Student: The target is a bacterial helix-turn-helix conjugative transposon-like domain-containing protein.

Target sequence: MEKKDAQTTIPDNEFAELILAAKAHDSTAIIKLIELFEDDIKRLSKFIYLPDEEAVAEITTEFLEFVMQGEL

Starting binder: MAADRVLAALAVLAAVAAIVKRGPSGLEPEDVQELIEMFEESIRELERFGVLRIARRFRELLRELRRVFAEAVRRAAQ

Predicted complex (target, then binder):
């Protein structure tokens, strides 16, 4: 199941709701954010000197820290 | 605001944060320069859309990325 909407736009209000739900530790919202983020992360993994899967995990971790620490 | 542009900008910021924590291992100066340019553009995009409220924190991260660049240049000169 590749995707459906992993690469499509999401309405701005729905994105804001996902951010708030993720801050409240809603696992479904966190997974959805990671899916939306996936394509952008893959393009950037080449700048990290790690195997692709590890690079993606490192970038994802930093993204979630931005969300969870209130920086967004 | 376009959420997909915000996501792309956040991906750049997250990647830079990961690189700063790891240091410049394996990066060429040209790669780090490209990252600096992408990072600066991402900050401007986030500011344009009103999302970035912690510019001080991202300016600190940019400062660290520039240190990574300087180290990569020194390693290439060895």
């Amino acid at each position: 199941m590749e995707k459906k909407d992993a690469q499509t736009t999401i309405p701005d209000n729905e994105f804001a709701e996902l951010i708030l739900a993720a801050k409240a530790h809603d696992s479904t919202a966190i997974i959805k954010l990671i899916e939306l983020f996936e394509d952008d992360i893959k393009r950037l993994s080449k700048f990290i000197y790690l195997p692709d899967e590890e690079a993606v995990a490192e970038i994802t971790t930093e993204f979630l820290e931005f969300v969870m620490q209130g920086e967004l | 605001m376009a959420a997909d542009r915000v996501l792309a900008a956040l991906a750049v910021l997250a990647a830079v944060a990961a690189i700063v924590k790891r240091g410049p291992s394996g990066l060429e100066p040209e790669d780090v320069q490209e990252l600096i340019e992408m990072f600066e553009e991402s900050i401007r995009e986030l500011e344009r859309f009103g999302v970035l409220r912690i510019a001080r924190r991202f300016r600190e991260l940019l400062r660290e990325l520039r240190r990574v660049f300087a180290e990569a240049v020194r390693r290439a000169a060895q």

All structures and binding effects here are computed predictions, not laboratory measurements.

The first variant has alanine in place of Val6 and methionine in place of Leu10. Val6 touches target Phe15, and Leu10 meets target Phe63 and Leu72. Where does it land relative to the start?

Tutor: On par in the predictions, so the start remains the working design. Ala6 still touches target Phe15, and Met10 adds target Phe66. Both stay nonpolar, which probably suits this oily surface.

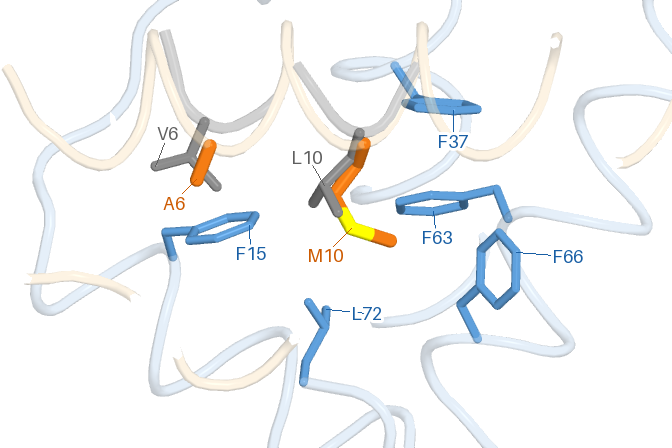
Methionine replacing Leu10 and alanine replacing Val6 near target Phe15 and Phe63, with old side chains gray, new ones orange and target residues blue. These views use one predicted model apiece and draw its polar contacts as dashes; the text goes by what most predictions agree on, which may be fewer bonds.

Student: Next come serine in place of Met1, isoleucine in place of Leu10 and glycine in place of Ala14. Met1 has a backbone hydrogen bond with target Asp12; Leu10 and Ala14 share target Phe63. Would ordering this give me a better binder?

Tutor: No, a worse one is predicted. No reliable arrangement emerges, so contacts cannot explain it. Glycine may loosen the first helix, but its effect isn't isolated.

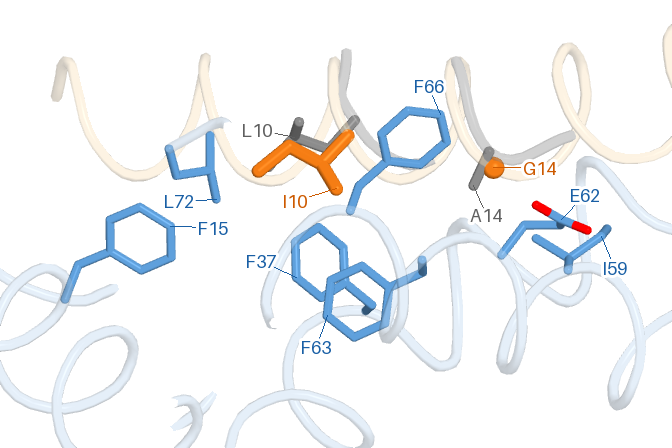
Isoleucine replacing Leu10 and glycine replacing Ala14, near target Ile59, Phe63 and Leu72.

Student: Take leucine in place of Ala3, valine in place of Ile19 and glycine in place of Ser42. Ala3 meets target Asp12 and Phe15, binder Ile19 meets target Phe47 and Ile48, and Ser42 has no regular partner. Is this binder worse?

Tutor: Yes, it is predicted to bind worse. Its placement is uncertain. Glycine could destabilize the second helix, though any of the swaps might contribute.

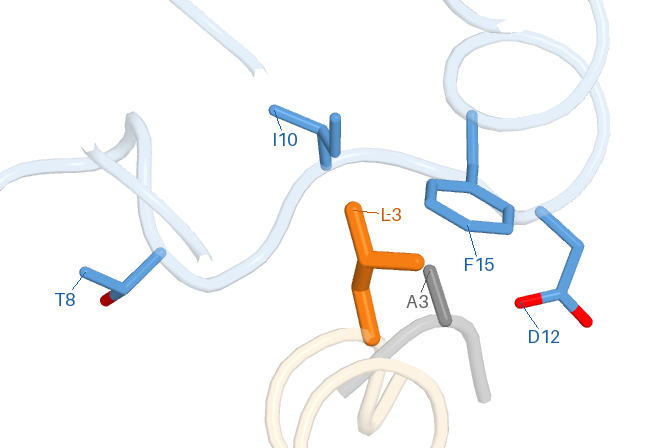
Leucine replacing Ala3, near target Asp12 and Phe15.

Student: Where does methionine in place of Ile19, with phenylalanine in place of Leu35, land? Both original binder residues rest against target Phe47.

Tutor: Level with the working design, as modelled. Met19 keeps target Phe47 but loses Ile48, and Phe35 makes no lasting contact. Binder Lys21 gains a salt bridge to target Glu58, possibly offsetting those losses.

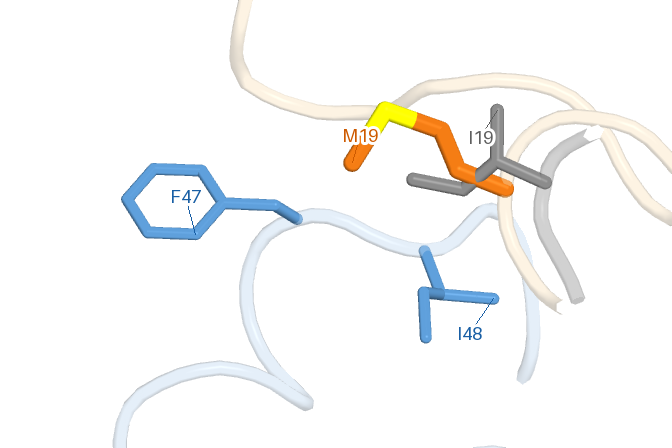
Methionine replacing binder Ile19, near target Phe47 and Ile48.

Student: Would glutamine in place of Asp4, serine in place of Ala8 and methionine in place of Ala14 give me a better binder? Asp4 has no consistent partner, Ala8 grazes target Asp40, and Ala14 nestles against target Ile59, Glu62 and Phe63.

Tutor: No, predicted binding is far worse, with no dependable bound structure. Methionine may be too long for the space Ala14 fills, although the other swaps cloud that inference.

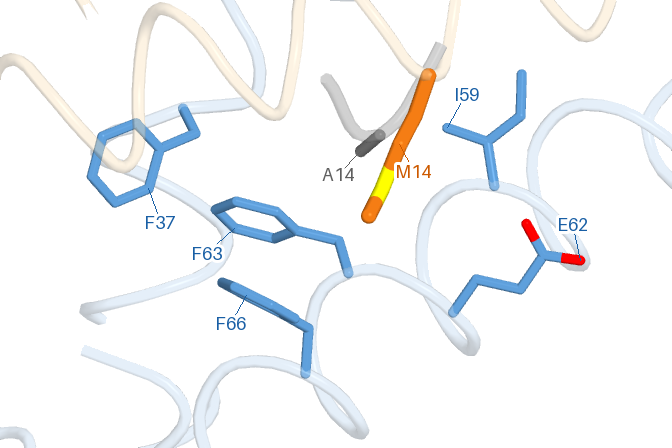
Methionine replacing Ala14, near target Ile59, Glu62 and Phe63.

Student: Consider phenylalanine in place of both Leu10 and Ile19, plus aspartate in place of Leu13. The binder's old side chains touch target Phe63, Phe47 and Phe66, respectively. Is binding worse?

Tutor: Yes, far worse by prediction, and the docking is unresolved. A charge beside an aromatic patch could be costly, and the rigid new rings may fit poorly.

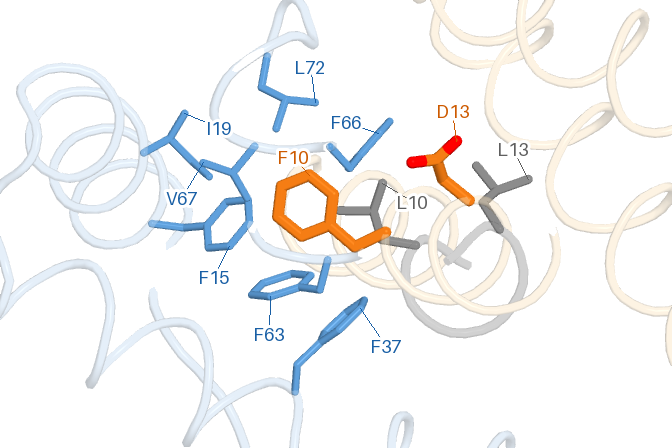
Phenylalanine replacing Leu10 and aspartate replacing Leu13, near target Phe63 and Phe66.

Student: Now glycine in place of Ala14 accompanies glutamate in place of Arg57. Ala14 sits against target Ile59, Glu62 and Phe63, and Arg57, in the third helix, against target Glu71. Where does this land?

Tutor: Below the working design in predicted binding. Gly14 only brushes target Ile59 and Glu62. Glu57 touches target Phe66 but lies near the similarly negative Glu71. Lost packing and repulsion are both plausible causes.

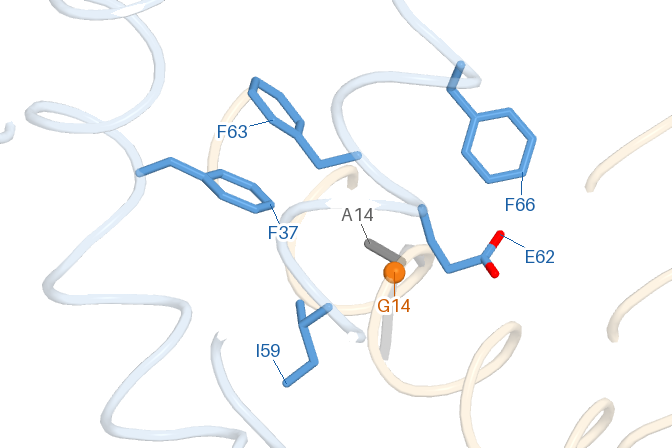
Glycine replacing Ala14, near target Ile59, Glu62 and Phe63.

Student: Would ordering leucine in place of Ala11 and glycine in place of Arg22 improve things? Ala11 touches target Phe37 and Asp40, while Arg22 leans on target Leu50.

Tutor: No, expect a worse binder. Its position is too uncertain to read contacts, but leucine might crowd the interface, while glycine removes a side chain from the first helix's far end.

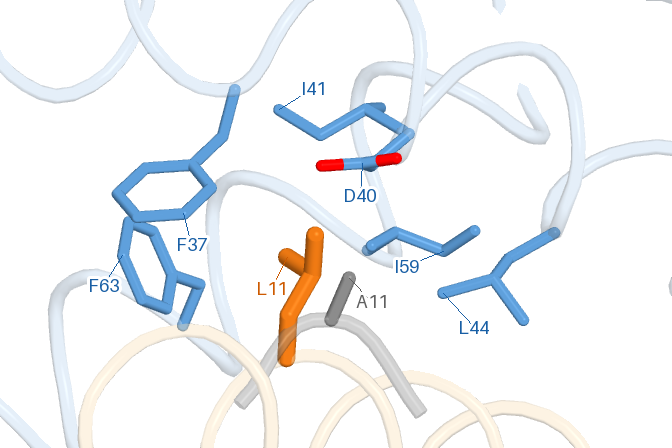
Leucine replacing Ala11, near target Phe37 and Asp40.

Student: Next are tryptophan in place of Val12, arginine in place of Val51 and glutamate in place of Arg57. The valines skim target Leu44 and Leu72, respectively, and Arg57 meets target Glu71. Is this binder worse?

Tutor: Yes, it is computed to bind far worse. No trustworthy complex shows why. Tryptophan's bulk or the altered charges might be responsible.

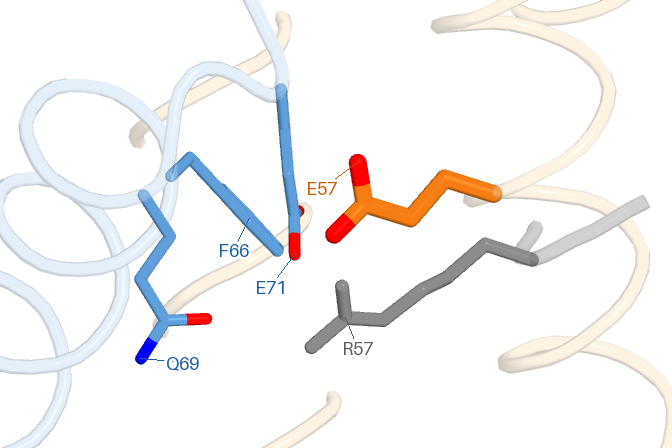
Glutamate replacing Arg57 near target Phe66 and Glu71, with the variant overlaid on the working design's pose.

Student: What about leucine in place of Ala3, arginine in place of Asp4 and histidine in place of Leu52? Only Ala3 has regular partners, target Asp12 and Phe15. Where does this land?

Tutor: Above the start in predicted binding, so it becomes the working design. Leu3 keeps the backbone hydrogen bond to target Asp12 and spreads across the target's Phe15, Ala16 and Ile19. Arg4 lies against target Phe15 and Phe37, while His52 grazes target Glu71. Covering more nonpolar surface probably helps, though Leu3 also appears in an earlier, poorer variant and cannot take sole credit.

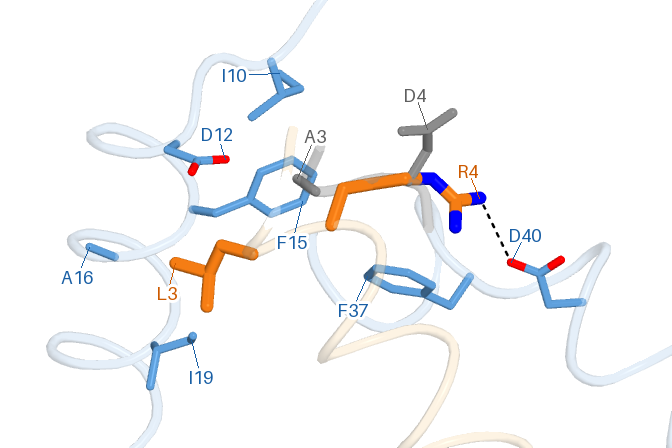
Leucine replacing Ala3 and arginine replacing Asp4, near target Phe15, Ile19 and Phe37.

Student: Would lysine in place of Ala8, valine in place of Ala11 and isoleucine in place of Phe49 improve on that? Ala8 skims target Phe37 and Asp40, Ala11 now meets target Phe63, and Phe49 touches target Leu72.

Tutor: No, an equivalent binder is predicted, so these swaps are left behind. Lys8 forms a salt bridge with target Asp40 but approaches the target's positive Arg43. Val11 adds target Phe37, Asp40 and Ile41, whereas Ile49 loses its partner. Gains and losses may cancel.

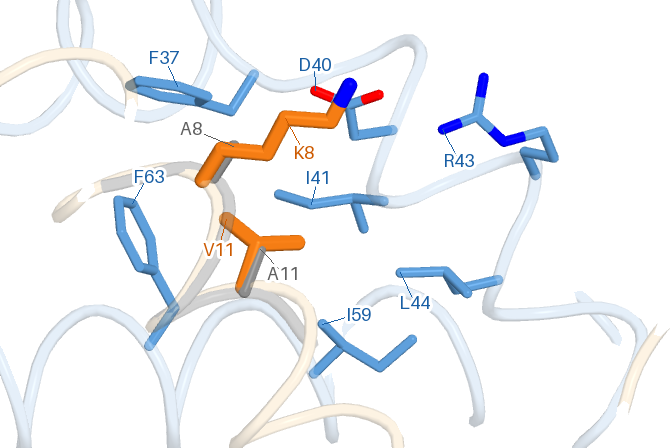
Valine replacing Ala11 and lysine replacing Ala8, near target Phe37, Asp40 and Arg43.

Student: Take isoleucine in place of Ala11, tyrosine in place of Ala14 and alanine in place of Val51. Both original alanines touch target Phe63, and Val51, in a loop, meets target Glu71. Is binding worse?

Tutor: Yes, far worse as modelled, without a convincing placement. Larger side chains may hold the first helix away from the target, consistent with the variant carrying Met14.

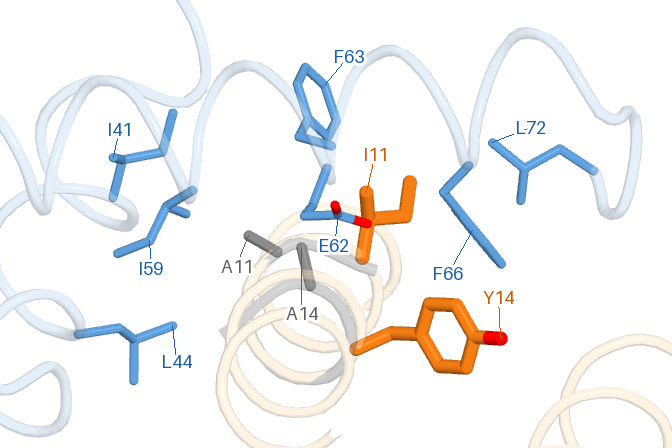
Isoleucine replacing Ala11 and tyrosine replacing Ala14, near target Glu62, Phe63 and Phe66.

Student: Where does serine in place of Met1, with threonine in place of Ile54, land? Met1 has its backbone hydrogen bond with target Asp12, and Ile54 rests on target Gly70 and Glu71.

Tutor: Far above the working design in the predictions, and both swaps carry forward. Ser1 hydrogen-bonds to target Asp12 and sits against it. Thr54, in the third helix, hydrogen-bonds to target Glu71, including through backbone. Small hydroxyl side chains plausibly suit these acidic partners better than oily ones, though their separate contributions are unknown.

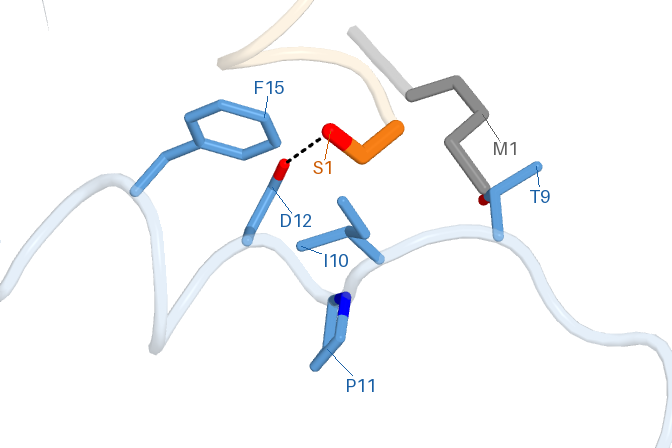
Serine replacing Met1, near target Pro11 and Asp12.

Student: Would ordering glycine in place of Leu7 and lysine in place of Arg22 give me something better? Leu7 contacts the target's Phe15, Ile19, Phe37 and Phe63. Arg22 touches target Ile48 and Leu50 and forms a salt bridge with Glu58.

Tutor: No, a far worse binder is expected. Gly7 hardly reaches the aromatic rings, and Lys22 loses target Ile48 and the salt bridge. Emptying a hydrophobic pocket is a likely cost, perhaps compounded by the lost charge pairing.

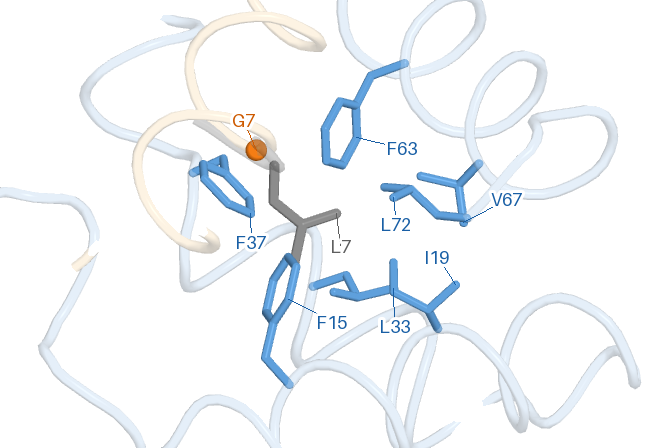
Glycine replacing Leu7, near target Phe15, Ile19, Phe37 and Phe63.

Student: Is the binder worse with glycine in place of Leu13 and valine in place of Ile19? Leu13 now lacks a regular partner, and binder Ile19 touches target Phe47 and Ile48.

Tutor: No, it is predicted to bind better and becomes the working design. Gly13 brushes target Phe66 and Val19 keeps only target Phe47, which hardly explains the gain. Elsewhere, binder Leu10 reaches target Val67, Lys21 regains a salt bridge to target Glu62, and Arg22 hydrogen-bonds to the backbone of target Tyr49. Smaller side chains may let the helix settle differently.

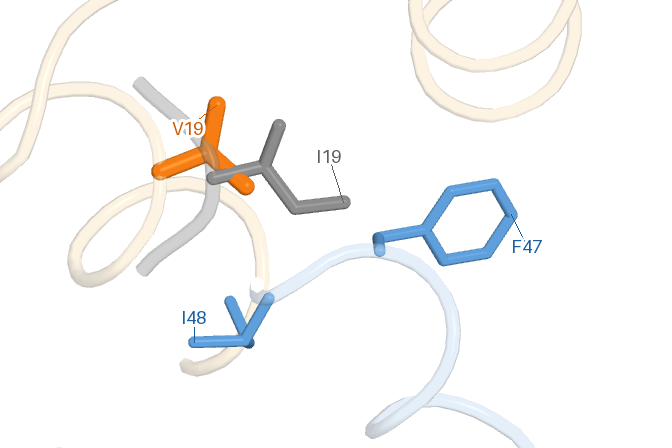
Valine replacing binder Ile19, near target Phe47 and Ile48.

Student: Consider tyrosine in place of both Ala11 and Arg53, plus isoleucine in place of Gly13. Ala11 touches target Phe63, Arg53 has a backbone hydrogen bond with target Glu71, and Gly13 skims target Phe66. Where does this land?

Tutor: Far below the working design, by prediction. The binder shifts, with Tyr11 against target Phe63, Phe66, Val67 and Leu72. Ile13 grazes target Leu44, Tyr53 only brushes target Glu71, and the binder's opening residues lose their hydrogen bonds to target Asp12. Accommodating Tyr11 may pull the helix out of position.

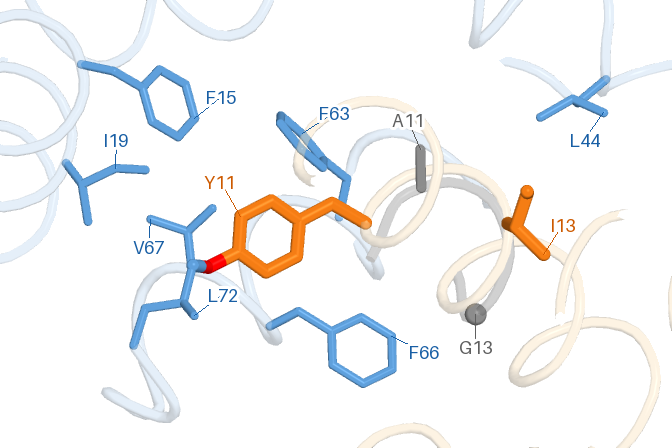
Tyrosine replacing Ala11 and isoleucine replacing Gly13, near target Leu44, Phe63 and Phe66.

Student: Would tyrosine in place of Lys21 and glutamate in place of Arg57 give me a better binder? Lys21 pairs with target Glu62, and Arg57 now rests on target Phe66.

Tutor: No, predicted binding is equivalent, so the working design stays. Neither new residue holds a target contact, suggesting that the old interactions are dispensable here.

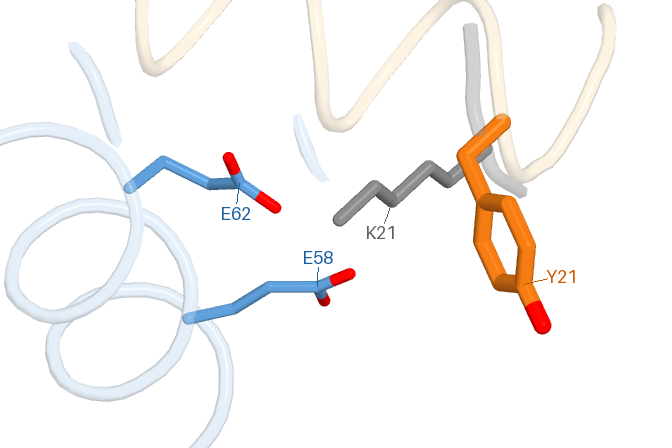
Tyrosine replacing Lys21, near target Glu58 and Glu62.

Student: Which design comes out best overall?

Tutor: The one carrying Ser1, Leu3, Arg4, Gly13, Val19, His52 and Thr54. It is predicted to bind far better than the start, with a confidently modelled interface.

Final sequence: SALRRVLAALAVGAAVAAVVKRGPSGLEPEDVQELIEMFEESIRELERFGVHRTARRFRELLRELRRVFAEAVRRAAQ

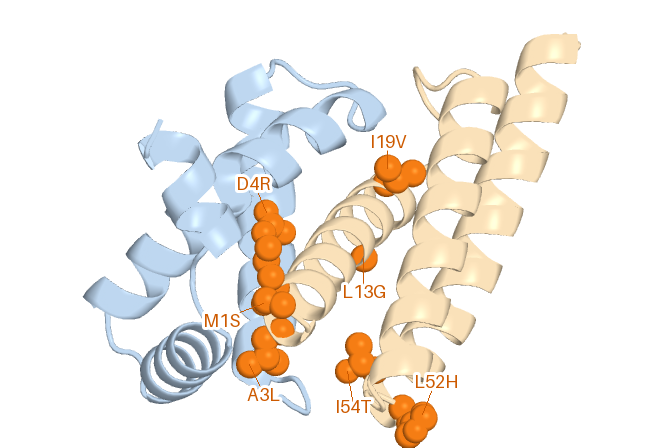
The final complex, with the target pale blue, the binder pale orange and side chains differing from the start as orange spheres.

Student: What does this target want from a binder?

Tutor: The predictions favor a first helix with nonpolar Leu3, Leu7 and Leu10 covering the target's aromatic surface of Phe15, Phe37, Phe63 and Phe66. Small residues follow where the fit seems tight: alanine or valine at binder position 11, and alanine at 14. Farther along, binder Val19, Leu35 and Met38 gather around target Phe47.

At the edges, they favor hydrogen bonding: Ser1 with target Asp12, Thr54 with target Glu71, and Arg22 with the backbone of target Tyr49.

They argue against stripping binder Leu7, placing large side chains at 11, or either shrinking or enlarging Ala14. Because the swaps come in groups, each of these preferences remains an inference.